A minibinder for the C-terminal domain of ribosomal protein uL11

We start with an 88-residue helical minibinder that lays its first and third helices against its target, a large ribosomal subunit protein uL11 C-terminal domain-containing protein from Methanomicrobia.

Here is the target: MGTPTTAALIKEALGIEKAKTDSSTDYAGDISIERIKEIANKKRGEMLAKTLKSAVKEVIGTCVSMRVKVEGKDAKEIMRDIEAGKYDGVIEK

And here is the starting design: SNDDEKLDKLVDQLIRILFNLEDMSPDTAAAAFRRFLRRVRKTLSPKIRKKFLKKVLAFLKDFAAVNKDEKAKAIVEQFMKDAEKELQ

A model of the two together, with the target as the first chain:
């Protein structure tokens, strides 16, 4: 059986139930890049990505599906910031 | 390594498709995903490609299972069918 799904690990980190049923604009929660890094490290061998930075982006893909914000930002905004290197200090620790 | 960079570029392409599903018609999304599958075929050896596509299927299954948007779920379920065909 491998590790839990990425969605399950996100839910566990936030203590949330399933994503909201009925609102396309509401967000189910907000997770830090630090927690995303922990999830990516737990799943490294199972993930598509090979580098930790790309694995973080992969976890963010699941956050988008669940409508979970990252660092208080929506997916497009957080992705721009990550690609600009704003979170390299957190990711590379 | 060069293989790690290739895989990370493919992952970036997939994630960008998924971030933009809301803005795509089903036909546009299907075309984008089929382009992704062609790049996977061109970029990865058969052995690495098979392992990668199995992981893509697992990721898409997880993505669809937690997504409450019925249009997005249907699109991603079609992505999964296309990826399964590629594995055959």
């Amino acid at each position: 059986m491998g590790t839990p799904t990425t969605a399950a690990l996100i839910k566990e980190a936030l203590g949330i139930e399933k994503a909201k049923t009925d609102s396309s604009t509401d967000y189910a929660g907000d997770i830090s890049i630090e927690r995303i890094k922990e999830i990516a490290n737990k799943k490294r061998g199972e993930m598509l990505a090979k580098t930790l930075k790309s694995a973080v982006k992969e976890v963010i893909g699941t956050c988008v599906s669940m409508r979970v914000k990252v660092e208080g930002k929506d997916a497009k905004e957080i992705m721009r910031d990550i690609e600009a290197g704003k979170y390299d200090g957190v990711i590379e620790k | 390594s060069n293989d790690d960079e290739k895989l990370d570029k493919l992952v970036d392409q997939l994630i960008r498709i998924l971030f933009n599903l809301e803005d795509m018609s089903p036909d546009t999304a299907a075309a984008a995903f089929r382009r992704f599958l062609r790049r996977v075929r061109k970029t990865l050896s058969p052995k690495i490609r098979k392992k990668f596509l199995k992981k893509v299927l697992a990721f898409l299954k997880d993505f669809a299972a937690v997504n409450k948007d019925e249009k997005a779920k249907a699109i991603v379920e079609q992505f999964m069918k296309d990826a399964e065909k590629e594995l055959q």

Along binder helix 1, D8 hydrogen-bonds to the target loop at K50 and T51, F19 rests in a hydrophobic patch, and D12, R16 and D23 form salt bridges. Along helix 3, F52, V56 and F59 gather around target L48, D62 meets the backbone of target T6 and A7, and F63 and V66 lie against target S65.

Every structure and binding change we discuss is computed by a model, and none is measured. Each design is made from the best one so far, which we call the parent.

1. Introduced into the parent, D62Y/F63H produces a large predicted loss in binding. On helix 3, D62 accepts hydrogen bonds from the backbone of target T6 and A7, whereas tyrosine only leans on target A7 and T62. H63 stays against target G61 and S65. The lost backbone bonds are a plausible cause, though we cannot separate the two mutations.

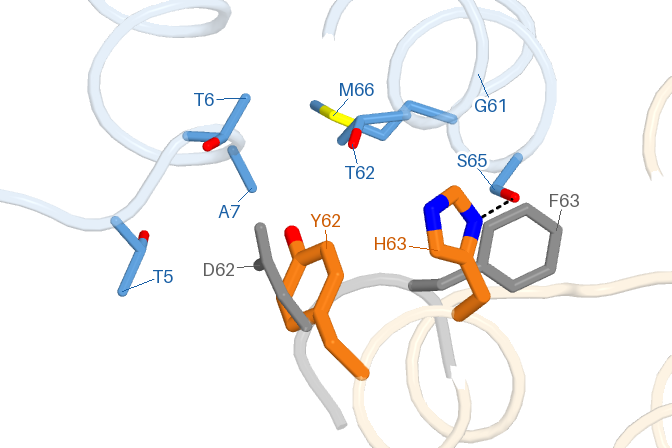
D62Y/F63H near target T6, A7, G61 and S65, with old side chains in gray, new ones in orange and target residues in blue. Throughout, dashed lines are the polar contacts of just the one model drawn; the discussion ignores those that don't recur across predictions.

2. Set against the parent, L7A/I15V is predicted to bind better. Both mutations shorten helix 1 side chains. Alanine keeps the leucine's contact with target K50, while valine trades the isoleucine's packing against target E58 for a light touch on target K57, E58 and M79. The contacts offer no clear reason for the gain. This design becomes the parent.

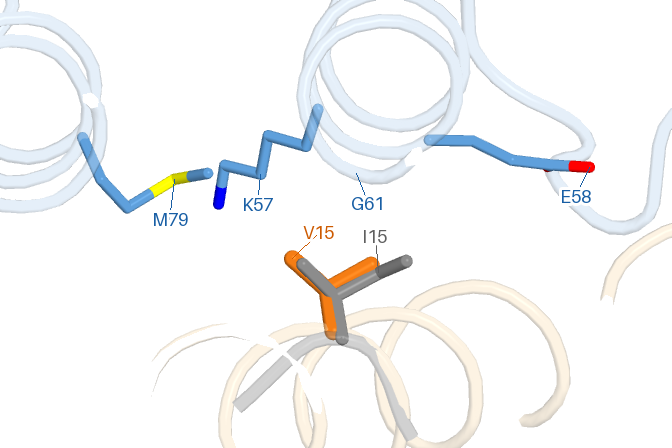
I15V beside target K57, E58 and M79.

3. For binding to the target, A7H/D62V is computed to be harmful. Histidine adds a hydrogen bond to the backbone of target L48. Valine, however, has no side-chain oxygen to offer the backbone of target T6 and A7, and simply rests on target T5. That loss may outweigh the new bond.

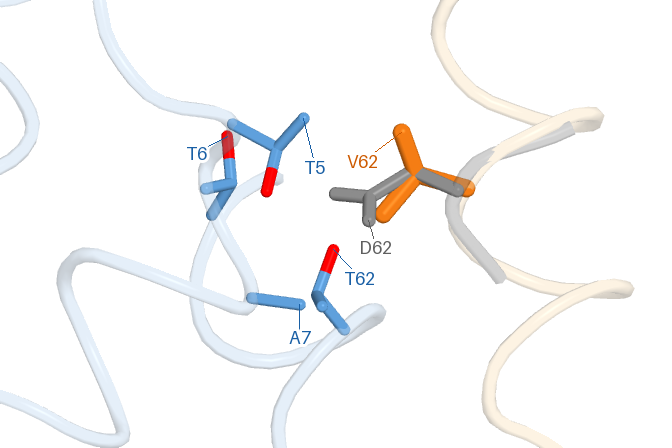
D62V beside target T5, T6 and A7.

4. Given D8S/L14F, we expect the design to fall short of the parent in binding. D8 hydrogen-bonds to the backbone of target K50 and T51 and to the T51 side chain, while the shorter serine bonds only to target S54. F14 makes fuller contact with target L48 than leucine does, apparently too little to make up for releasing the loop.

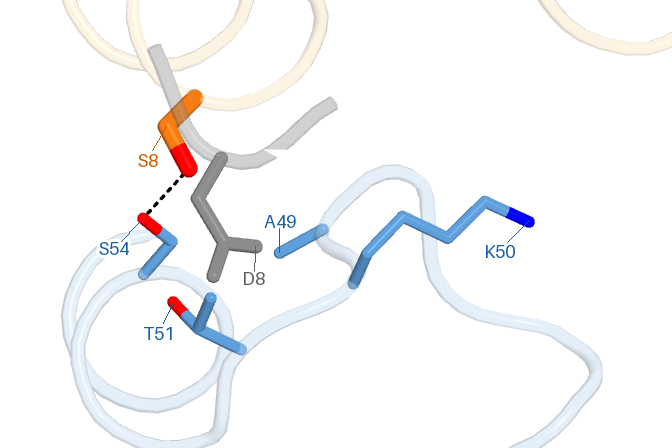
D8S with target K50, T51 and S54.

5. The predicted binding outcome for F19E/F59G, compared with the parent, is a large loss. In the parent, F19 lies among target I60, V64, A75 and M79, and F59 covers target L48, E58 and G61. The mutant cannot be placed reliably, so we have no new contacts to read. Putting a charge into a hydrophobic patch while stripping a ring from the other helix probably undermines both sides of the interface.

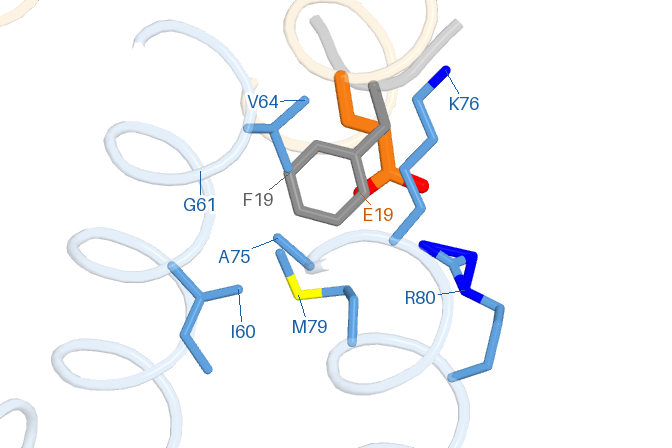
F19E with target I60, V64, A75 and M79.

6. Made in the parent, F19V/V56A brings a steep drop in modelled binding. The binder adopts a different pose, with V19 against target K57 and E58, away from the patch that phenylalanine occupies. Alanine at 56 loses the valine's contact with target L48. Trimming both helices may let the binder slip, but we cannot assign that to either mutation alone.

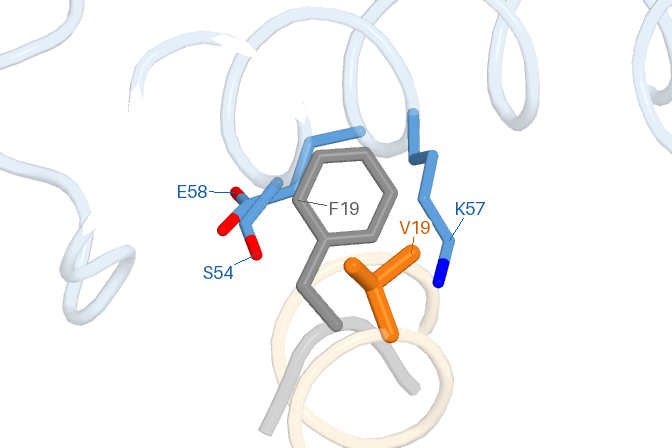
F19V near target S54, K57 and E58, with the old binder laid onto the new pose.

7. With F59M/D69S, predicted binding is far worse than the parent's. Methionine keeps the contact with target E58 but gives up those the ring makes with target L48 and G61. Binder position 69, in a loop, has no lasting contact before or after. Suspicion therefore falls on the missing ring, although an indirect effect of the loop mutation remains possible.

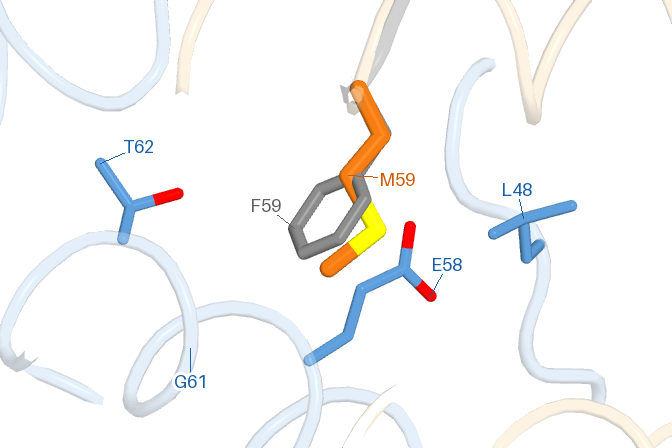
F59M among target L48, E58 and G61.

8. For binding, V11S/F19V is predicted to be beneficial. Serine, on helix 1, keeps the contacts with target L48 and A49 and adds a hydrogen bond to target E58, giving that carboxylate a polar partner. V19 now sits against target A75 and K76, V15 settles onto target K57 and E58, and D12 gains a bond to target S54. F19V also appears in design 6, so its companion mutation evidently matters. This becomes the parent, carrying L7A/V11S/I15V/F19V.

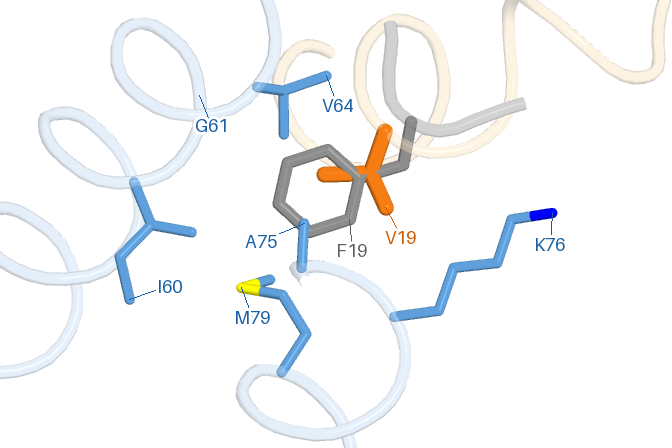
F19V with target V64, A75, K76 and M79.

9. Given K55D/V66L, the design is expected to bind less well than the parent. On helix 3, K55 bonds to the backbone of target G45 and lies along target E46 and L48, whereas aspartate only grazes that leucine. L66 keeps the valine's contacts and adds target S65, but nearby D62 loses its backbone bonds. Perhaps the larger side chain nudges this end of the helix out of position.

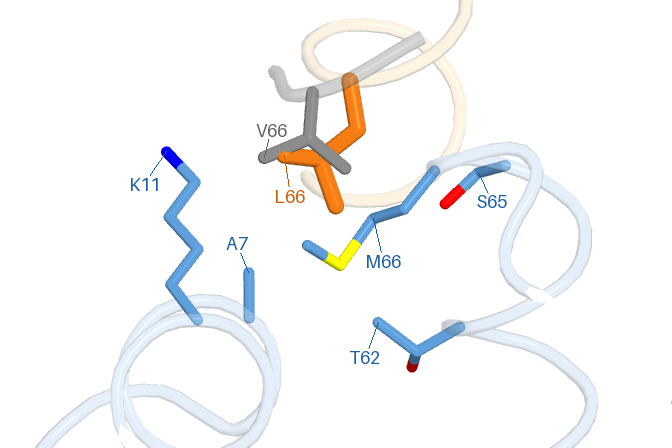
V66L near target A7, S65 and M66.

10. For D12I/N67K, the computed binding outcome relative to the parent is a loss. Isoleucine on helix 1 can make neither the aspartate's salt bridge with target K57 nor its hydrogen bond to target S54. In the loop after helix 3, lysine keeps a backbone bond to target S65 but drops the asparagine's side-chain bond. Either loss of polar pairing could contribute.

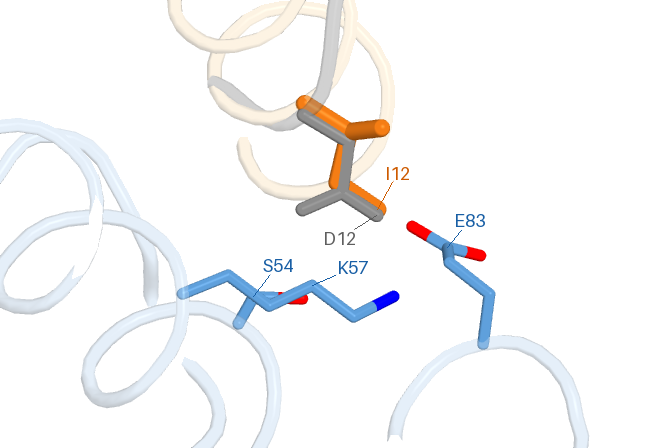
D12I facing target S54, K57 and E83.

11. Introduced into the parent, K55N/F63W produces no net change in predicted binding. Asparagine gives up the bond to target G45 and only brushes the stretch from there to target L48. Tryptophan stays on target S65 and hydrogen-bonds to the backbone of target G61. Either the lysine's contacts matter little, or the two mutations offset each other.

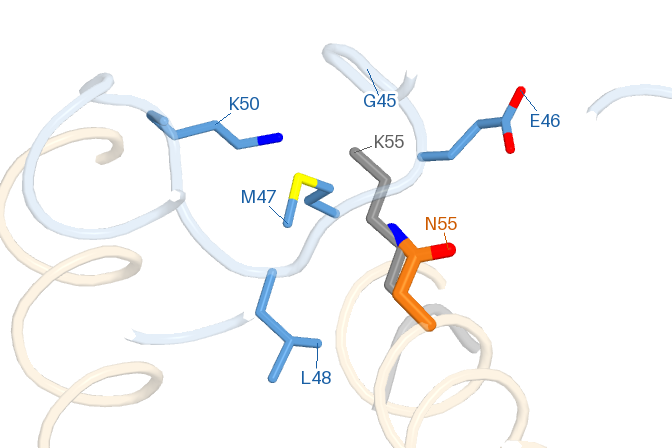
K55N along target G45, E46, M47 and L48.

12. Compared with the parent, D4E/A7P comes out equivalent in modelled binding. Both binder positions touch target K50 before and after. Glutamate preserves the negative charge near that lysine, and proline may be tolerated because it sits near the start of helix 1, where it tends to disrupt a helix less.

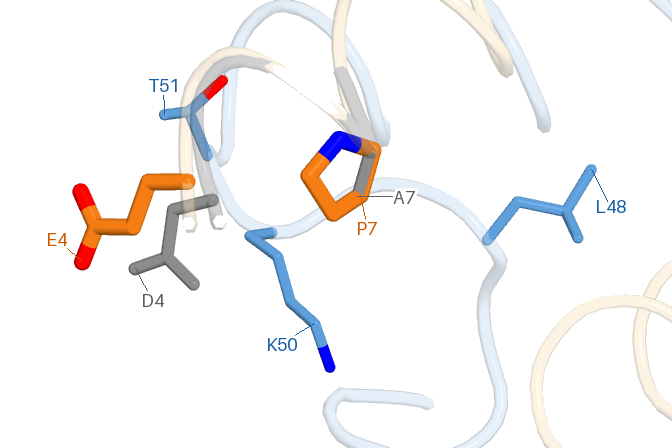
D4E/A7P near target L48, K50 and T51.

13. For binding, S11N/V66L is predicted to be very harmful. Asparagine still touches target E58, but its hydrogen bond goes to the backbone of target S54 instead, and V15 loses contact with that glutamate. As in design 9, leucine at 66 comes with the loss of the D62 backbone bonds. Polar anchors on both helices are disturbed, which may explain the size of the drop.

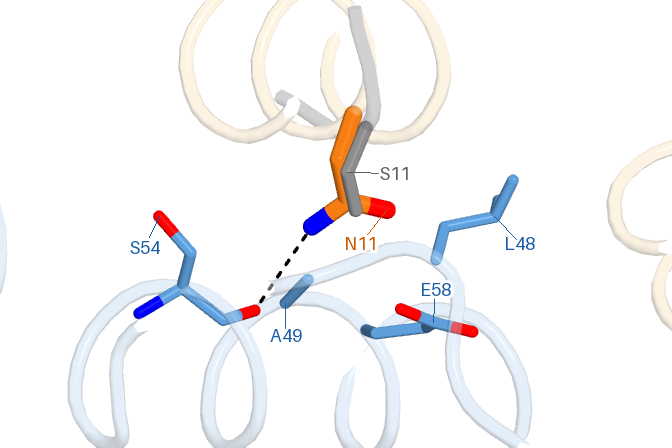
S11N among target L48, A49, S54 and E58.

14. Given F52L/F63A, we expect the design to match the parent in binding. Both helix 3 rings go, leaving leucine in faint contact with target L48 and alanine with target S65, and N67 loses a hydrogen bond. Meanwhile F59 picks up target G61 and V66 picks up target S65. These two rings seem dispensable, perhaps because their neighbours compensate.

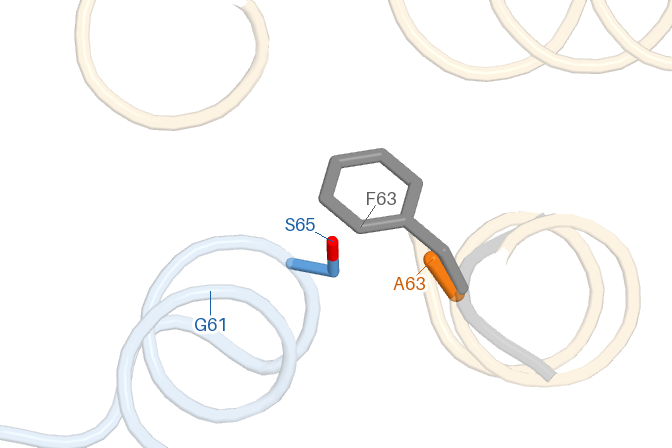
F63A beside target G61 and S65.

15. With the parent as reference, the predicted binding outcome for D8H/V66S is a loss. Histidine rests on target T51 without any of the aspartate's hydrogen bonds. Serine exchanges nonpolar contact with target A7 and M66 for a bond to target S65. The result echoes design 4, where the loop bonds also go, though both mutations may count.

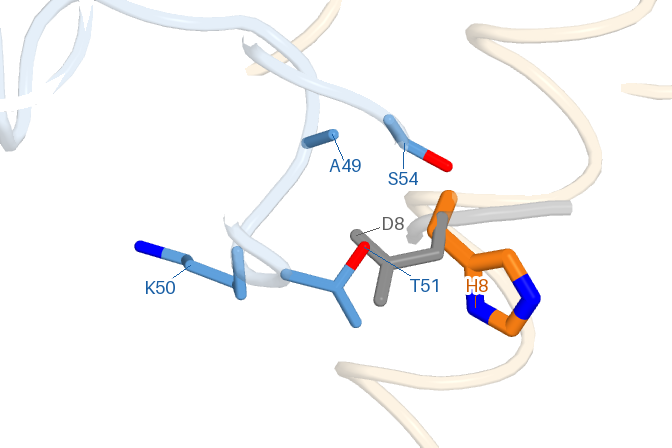
D8H at target K50, T51 and S54.

16. Placed in the parent, D8Q/V66F produces a large loss in computed binding. Glutamine keeps the backbone bonds to target K50 and T51 and adds one to target S54, yet S11 loses its bond to target E58. Phenylalanine leaves target M66 for target K11 while staying on target A7. Extra length at 8 or extra bulk at 66 may shift the binder enough to separate the serine from its partner.

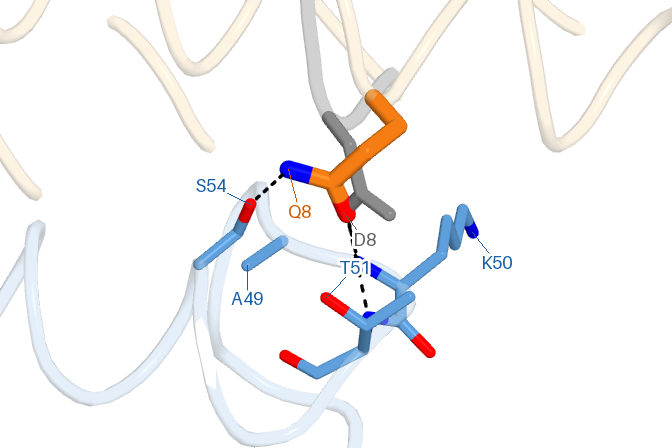
D8Q with target A49, K50, T51 and S54.

17. Next to the parent, D8N/F59Y is predicted to bind about equally well. Asparagine has the aspartate's reach and keeps the backbone bonds to target K50 and T51, though not the bond to the threonine side chain. Tyrosine keeps a ring on target E58 and adds a bond to its backbone. Unless the effects cancel, geometry seems to matter more than charge at position 8.

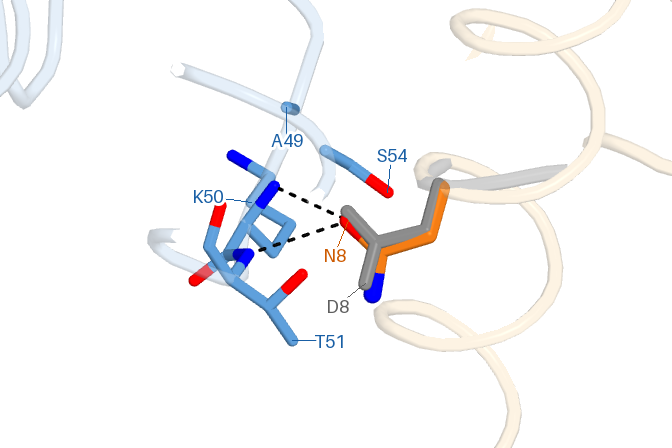
D8N beside target K50, T51 and S54.

18. For modelled binding, D27E/D62E is inconsequential. Position 27, on binder helix 2, makes no stable contact either way. Glutamate at 62 retains the backbone bonds to target T6 and A7 and adds a bond to target T5. This site appears to accept a carboxylate of either length.

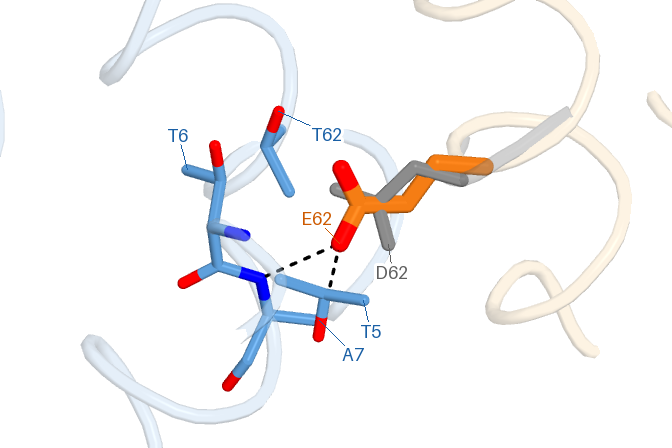
D62E with target T5, T6 and A7.

19. Given D8E/L18F, the design is expected to fall far short of the parent in binding. Glutamate keeps the loop bonds and adds one to target S54, while position 18, also on helix 1, only skims target V64 with either side chain. But S11 again loses its bond to target E58, and F63 leaves target G61. The parallel with design 16 suggests that a longer side chain at 8 displaces the helix, although the bulkier F18 may contribute.

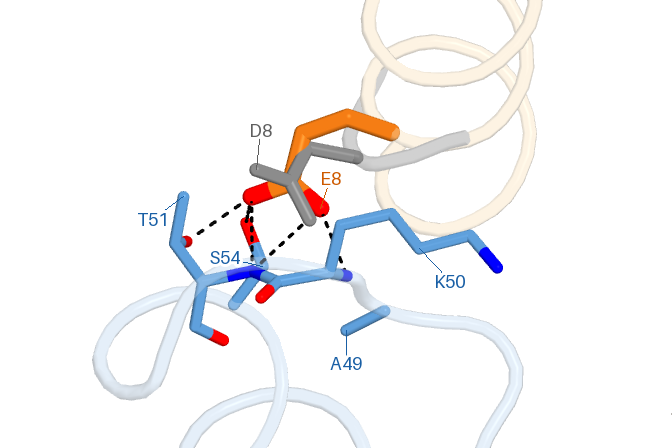
D8E near target K50, T51 and S54.

The best design overall is therefore design 8, with L7A/V11S/I15V/F19V. It is predicted to bind far better than the starting design, and its interface is modelled with confidence.

Here is its sequence: SNDDEKADKLSDQLVRILVNLEDMSPDTAAAAFRRFLRRVRKTLSPKIRKKFLKKVLAFLKDFAAVNKDEKAKAIVEQFMKDAEKELQ

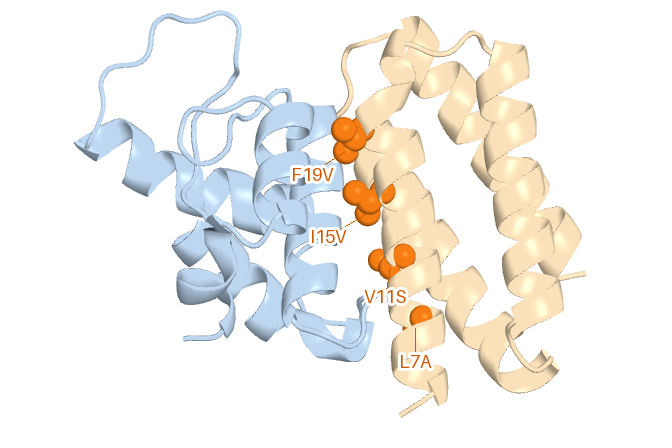
The final complex, with the target in pale blue, the binder in pale orange and the L7A/V11S/I15V/F19V side chains as orange spheres.

So what does this target want? Our mutations come in pairs, so the answer for any one position is an inference. The predictions favor well-placed polar groups: aspartate or asparagine at binder position 8 for the backbone of target K50 and T51, serine at 11 for target E58, and aspartate or glutamate at 62 for the backbone of target T6 and A7. They also support keeping D12 opposite target K57 and N67 beside target S65.

Around those anchors, they favor an aromatic ring at 59 against target E58, compact side chains at 7 and 15, valine at 56 and 66, and valine at 19 when serine is at 11. Binder positions 4, 52 and 63 look more forgiving. They argue against lengthening the side chain at 8 or giving up its loop bonds, removing the carboxylate at 62 or the ring at 59, enlarging 66, and shrinking 19 and 56 together. In these predictions, a new contact seldom pays for disturbing one of the polar anchors.